Biochemist: The target is a DUF2267 domain-containing protein from Cytophagales, and the binder is a 68-residue minibinder.

Target sequence: MMDFNKYAAKGNQILDEVAVELGFVDDRERAGRILRAVLHTLRERLTIQESFQLIAQLPFVIKALYVEGWKYQEKPFRIKHIGEFVKNVIHEDFPVGHHDISTAKDGENAIMAVLKVIKRHVSEGEIRDILATIPADLHPLWGEVKKEPSS

Starting binder: SSSSKEFIISILISIHNTVIEANNGKISEKEAIKRIKELIKQLVEGFSEEFVRKIAYSMYEEVKENLQ

Co-folded model of the target and the binder:
Amino acid sequence: MMDFNKYAAKGNQILDEVAVELGFVDDRERAGRILRAVLHTLRERLTIQESFQLIAQLPFVIKALYVEGWKYQEKPFRIKHIGEFVKNVIHEDFPVGHHDISTAKDGENAIMAVLKVIKRHVSEGEIRDILATIPADLHPLWGEVKKEPSS
Amino acid sequence: SSSSKEFIISILISIHNTVIEANNGKISEKEAIKRIKELIKQLVEGFSEEFVRKIAYSMYEEVKENLQ
């Protein structure tokens, strides 16, 4: 009973981190909608194994947020470009998507904010594994400059 | 949505309490994982038993570890 409040607090800490990175501190509801939309877009673009490895390192309540409402599809849909990823995030933030995210640039920044928070809670090795399996054009969303081809 | 949120929270509380029961010796780990799998099946659709078990075990281990 009181132990569950600890996990609710961990969830709220992540929401507060996302809100700070988005530039609005007192709006957990908006931060939560954006976080959910980014996670649900990500789960459709990672393989099942990649998703499991990622969420295994995320707090209990975030694991649940990642998987809730997830219907299995046997083939992953791979998005290669940032604009398409942004469009999918806005779509997943239904019905308030364009109210939460006004422009394509705001969408890019929102995704980067969420992924920056995710990176704080996940090992560098797991992030490297993800970057190795997604298109290079998506690396900037993770705050990773596309290093020279030798990187 | 808000009603969806309340349902998800109730599932999470049930998972958490199941882990506490196992940690207190009231049920076995095997029984706890079985119950948690059934709760996760209320959150997802169409996934294999293996995937559901992996998520259940991940949640079980995290909650159990943080009870220490």

Where do they meet?

Structural biologist: The target's site includes a helical surface around F60, A64 and V67, the aromatic residues F4 and Y7, a patch formed by I48 and F52, and a loop from E68 to Y72. The binder covers it with three helices and the loop joining helices 2 and 3. All structures and outcomes here come from computational predictions of the interface, not from measurements.

Biochemist: How does the binder fare with F47A+L67S?

Structural biologist: Its loop residue F47 rests against the target's I48, W70, K71 and Y72, while L67 in helix 3 just grazes target D3. Predicted affinity falls sharply, and no reliable binding pose emerges. Losing the aromatic ring is the likelier cause, though the two substitutions aren't separated.

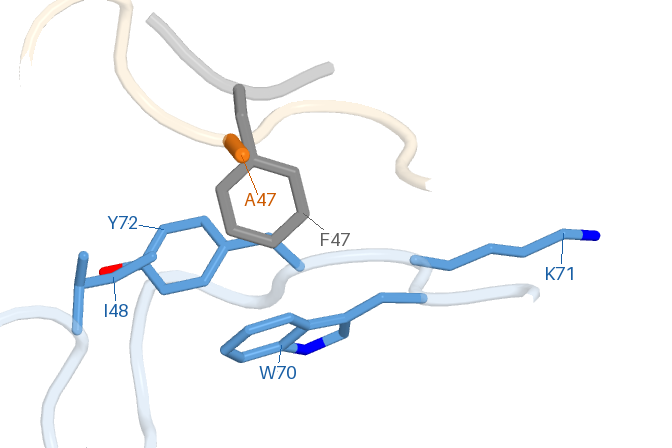
F47A beside target I48, W70, K71 and Y72, with the old side chain gray, the new one orange and target residues blue. In every panel, a dashed line is a polar contact in that particular model; a bond that most other predictions lack is treated as absent in the text.

Biochemist: What about F47Y?

Structural biologist: This adds a hydroxyl to that same ring, and predicted affinity falls. The tyrosine makes no consistent target contact. The binder's backbone hydrogen bonds also shift: G46 gains one with target W70, and E45 loses its bond with target Y72. The patch seems to suit a wholly nonpolar ring.

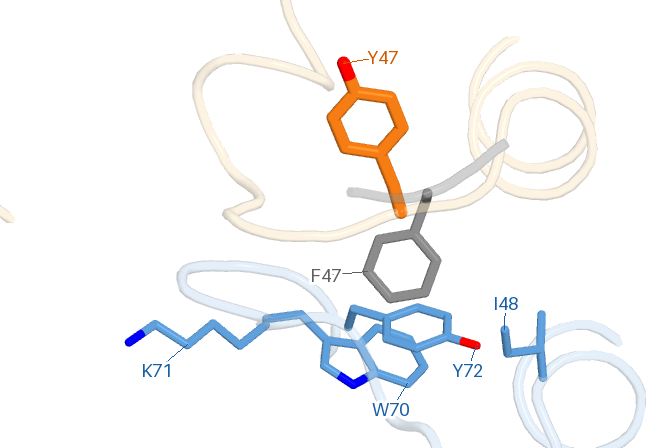
F47Y with target I48, W70, K71 and Y72.

Biochemist: And V44W+E45L, in the same loop?

Structural biologist: V44 contacts target V67. E45 lies against target K71 and pairs its backbone with those of target W70 and Y72. There is a large fall in predicted affinity, with no dependable pose. Tryptophan may be too bulky beside closely paired backbones, but the leucine could contribute.

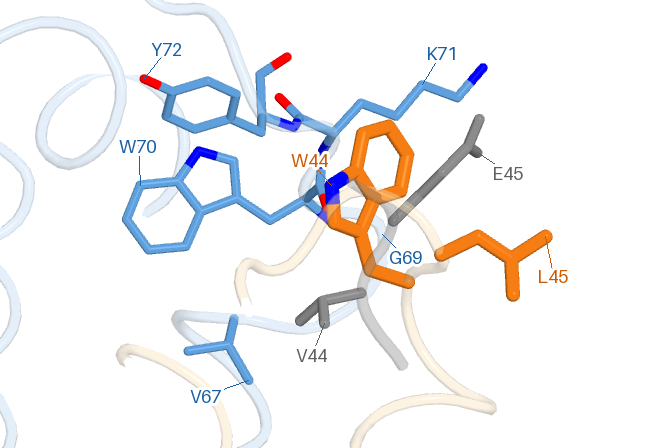
V44W+E45L laid onto the parent's pose, with target V67, G69, W70, K71 and Y72.

Biochemist: What does I20L do?

Structural biologist: I20, in helix 1, only brushes target D3. Predicted affinity is essentially unchanged, so the starting design remains the parent. Leucine finds no lasting contact, suggesting that side-chain shape matters little at this edge.

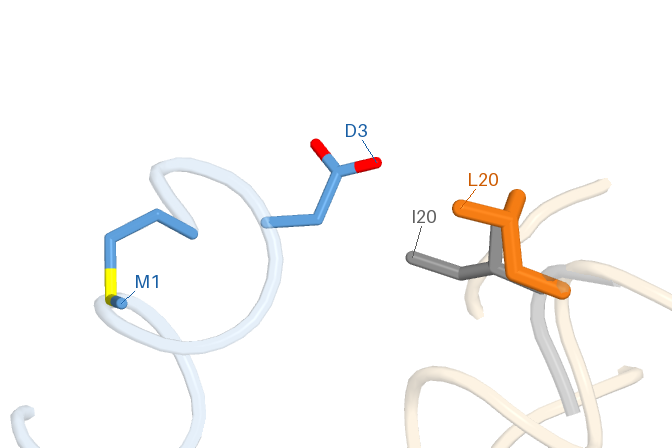
I20L near target M1 and D3.

Biochemist: How about V63R?

Structural biologist: V63, in helix 3, sits against target Y7 and F60, and its backbone hydrogen-bonds to that tyrosine. Predicted affinity falls steeply, and the mutant cannot be placed with confidence. A long, charged side chain probably fits poorly where a compact hydrophobic one meets aromatic rings.

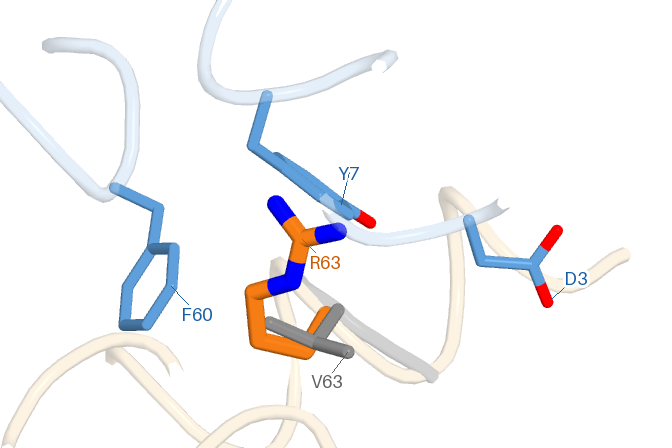
V63R laid onto the parent's pose, with target D3, Y7 and F60.

Biochemist: And L12S?

Structural biologist: L12, in helix 1, touches the target's F4, F60, V61 and A64. Predicted affinity rises, and this mutant becomes the parent. Serine still meets F4 and F60, while binder I8 now reaches target L65, and binder L43 reaches target A64 and V67. Trimming a hydrophobic side chain often costs packing, but here it may let neighbouring residues settle closer.

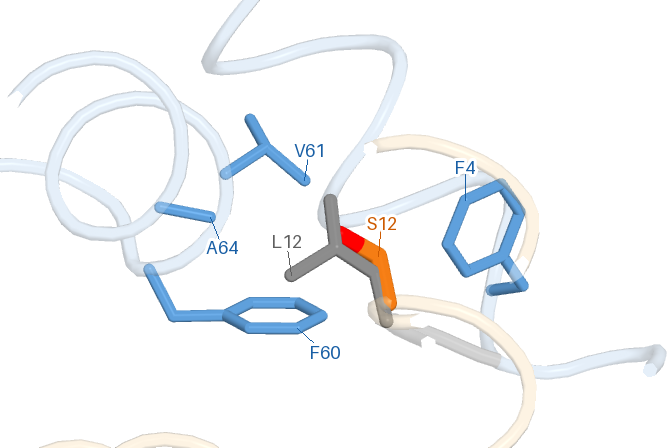
L12S among target F4, F60, V61 and A64.

Biochemist: What comes of I13M+V44I?

Structural biologist: I13 in helix 1 contacts target F4, and V44 contacts target V67. Predicted affinity holds level, so neither substitution is kept. Methionine retains F4, while isoleucine touches both V67 and W70. Binder L43 gains a backbone bond with target W70, and S58 replaces the binder's I55 against target F52, but binder N66 loses its bond to target K6. The gains and losses may cancel.

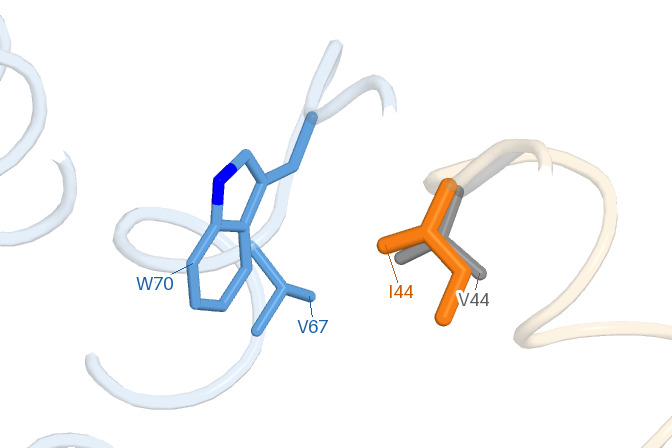
V44I with target V67 and W70.

Biochemist: What happens with E45Y+N66W?

Structural biologist: E45 pairs with the backbone of the target's loop. N66, late in helix 3, hydrogen-bonds to target K6 through its backbone, and both bonds to and rests on target Y7. Predicted affinity falls a long way. Y45 keeps the pairing and touches target G69 and K71, whereas W66 trades its former contacts for packing against target K10. That points toward position 66, without isolating it.

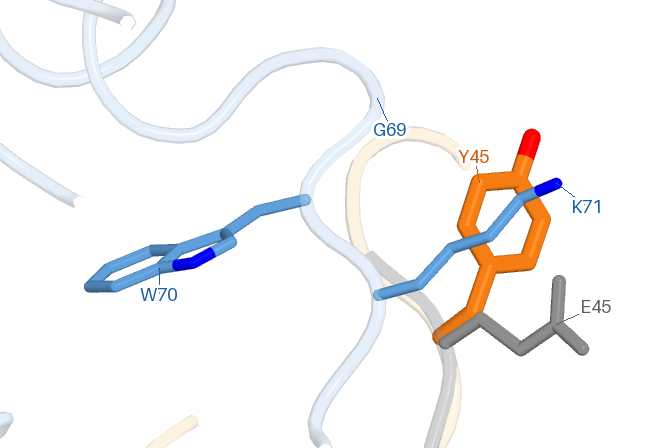
E45Y beside target G69, W70 and K71.

Biochemist: And G46R?

Structural biologist: This loop glycine makes only glancing contact with target Y72. Predicted affinity falls heavily, leaving no trustworthy pose. So small a contact doesn't explain the result. Glycine permits backbone angles that other residues find costly, and the loop may need them.

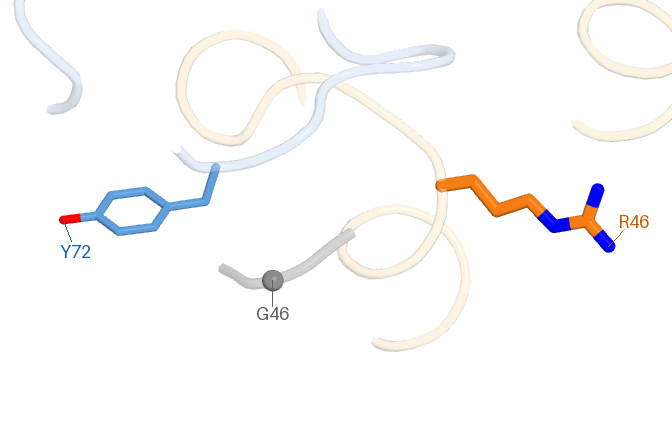
G46R laid onto the parent's pose, near target Y72.

Biochemist: How does V44Y do?

Structural biologist: It replaces the valine lying against target V67, and the fall in predicted affinity is large. Again there is no convincing pose. With no accompanying substitution, this strengthens the inference that position 44 lacks room for an aromatic ring.

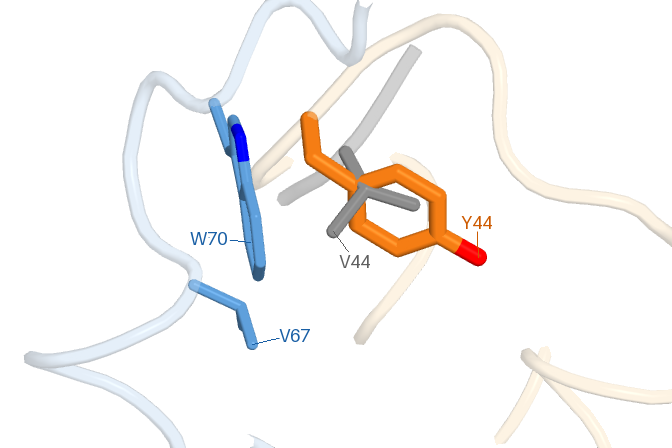
V44Y with target V67 and W70.

Biochemist: What about E45T+M59W?

Structural biologist: E45 makes its backbone bonds and touches target K71, while M59 in helix 3 fits against target F60, K63 and A64. Predicted affinity falls. Threonine preserves the glutamate's contacts, but tryptophan loses A64. The binder's F47, F51 and K54 also lose touch with target K71, W70 and F52, respectively. A rigid ring replacing flexible methionine may prop helix 3 away, although E45T cannot be cleared.

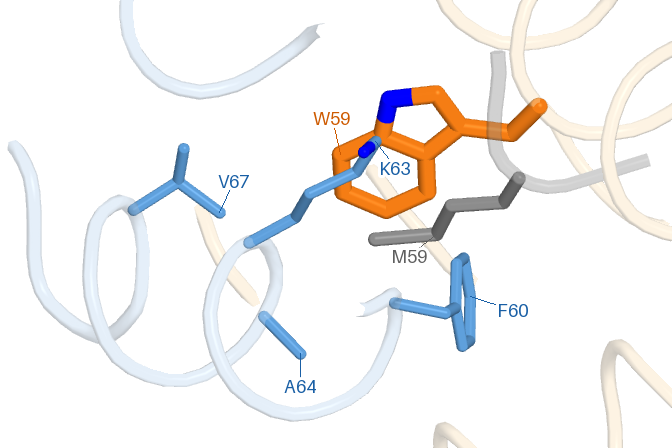
M59W with target F60, K63, A64 and V67.

Biochemist: And S2N?

Structural biologist: S2, in the binder's N-terminal tail, has no persistent partner on the target. Predicted affinity stays about the same, and the substitution isn't retained. Asparagine finds no partner either, presumably being too far away.

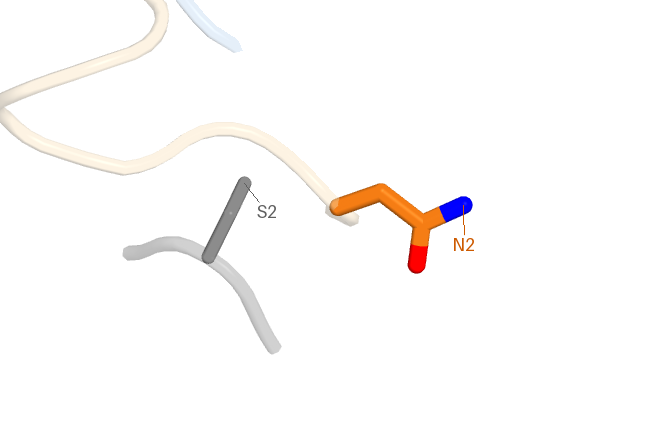
S2N with the parent laid onto the mutant's pose, and no target residue close enough to draw.

Biochemist: What does I8V+V44I give?

Structural biologist: I8, in helix 1, contacts target A64, L65 and E68, and V44 contacts target V67. Predicted affinity rises, so both substitutions join L12S in the parent. The smaller V8 keeps the same partners, I44 adds target W70, and binder S58 takes over from binder I55 against target F52. Isoleucine plausibly adds reach without aromatic bulk, while valine may ease the fit of helix 1. V44I brings no net gain alongside I13M, however, and I8V never appears alone, so the credit belongs to the pair.

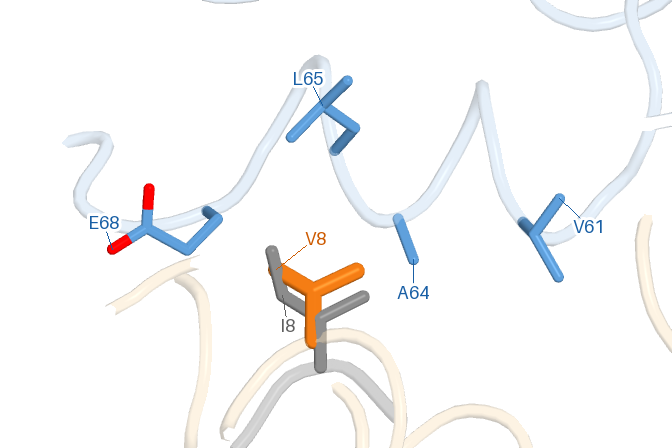
I8V with target V61, A64, L65 and E68.

Biochemist: How about N66D?

Structural biologist: In this parent, N66 hydrogen-bonds to target K6 through its backbone. There is no appreciable change in predicted affinity, so asparagine stays. Aspartate keeps that bond and adds a salt bridge with target K10. Near an interface's edge, such a bridge may only repay the cost of displacing water from the charges.

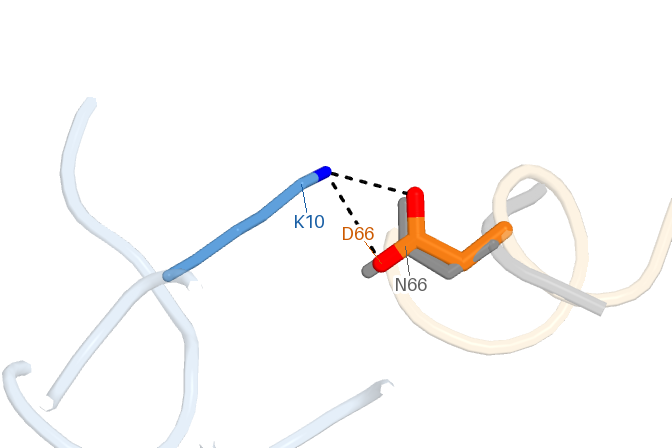
N66D beside target K10.

Biochemist: And I13K?

Structural biologist: I13 leans on target F4. Predicted affinity hardly moves, and the parent stands. Lysine also contacts F4, probably using its hydrocarbon stem while leaving the charge in water.

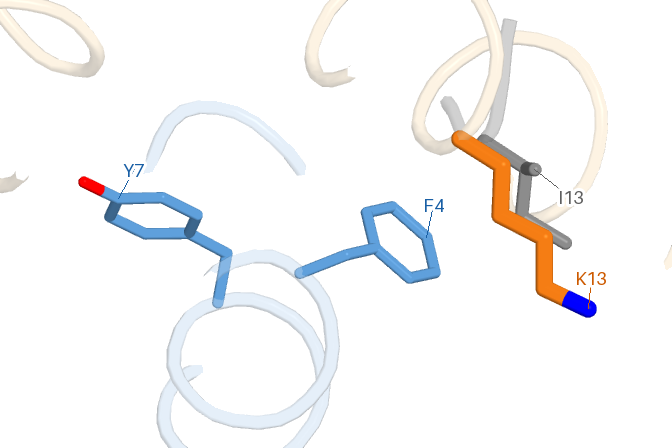
I13K near target F4 and Y7.

Biochemist: What is the effect of F51D?

Structural biologist: F51, in helix 3, nestles against target I48 and W70. With aspartate there, predicted affinity falls. D51 touches target F52 instead, and binder I55 replaces S58 against that ring. The binder's V8 and L43 also lose target L65 and A64, respectively. A short, charged group likely cannot cover the hydrophobic patch, and the disturbance seems to spread.

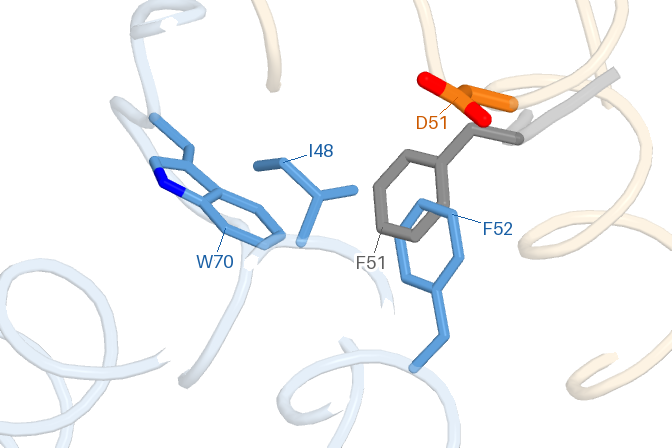
F51D with target I48, F52 and W70.

Biochemist: And K5Y?

Structural biologist: K5, early in helix 1, forms a salt bridge with target E29. Predicted affinity falls for this mutant. Tyrosine only skims the target's N12, L15 and L65, which apparently fails to make up for the lost charge pair.

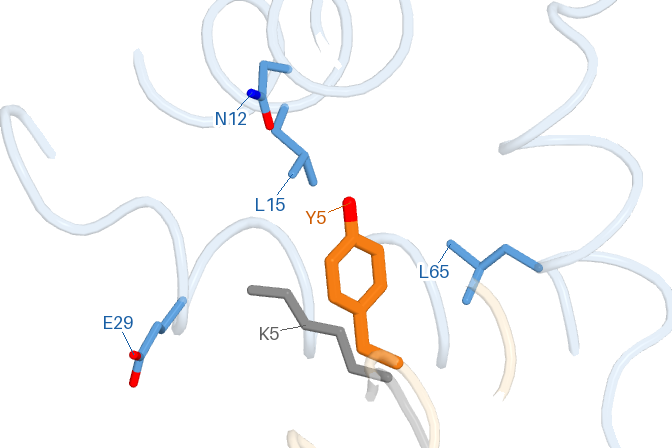
K5Y with target N12, L15, E29 and L65.

Biochemist: Which design comes out best overall?

Structural biologist: The one carrying I8V+L12S+V44I. Its predicted affinity is far above that of the starting design, and its interface is modelled with confidence.

Final binder: SSSSKEFVISISISIHNTVIEANNGKISEKEAIKRIKELIKQLIEGFSEEFVRKIAYSMYEEVKENLQ

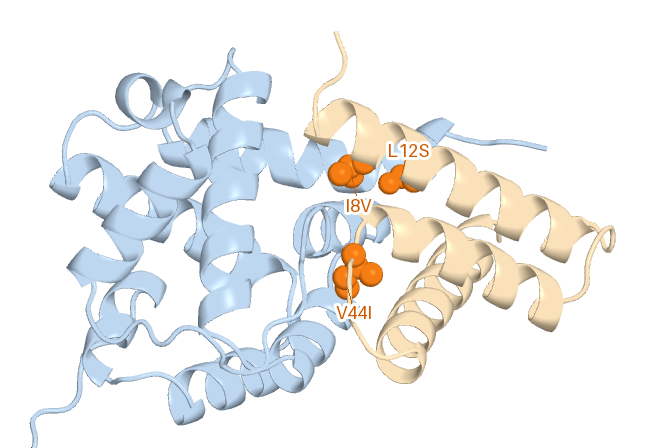
The whole final complex, with the target pale blue, the binder pale orange and side chains that differ from the start as orange spheres.

Biochemist: So what does this target want from a binder?

Structural biologist: The predictions favor a binder whose backbone at positions 43 and 45 pairs with the target's G69, W70 and Y72. Around that pairing, they favor a branched aliphatic residue at 44, glycine at 46, and phenylalanines at 47 and 51 to cover target I48 and W70.

Against the target's helical surface, modest side chains do best: serine at binder position 12, valine at 8 together with isoleucine at 44, and the original M59 and V63. Binder K5 supplies a positive charge for target E29. Binder E62 likewise pairs with target K63, though no mutant tests it. Positions 2, 13, 20 and 66 each tolerate a substitution without predicted gain.

The predictions argue against aromatic bulk at 44, arginine at 46 or 63, tyrosine at 5 or 47, and aspartate at 51. Alanine at 47 and tryptophan at 59 or 66 also look unfavorable, with less certainty because each comes with a second substitution.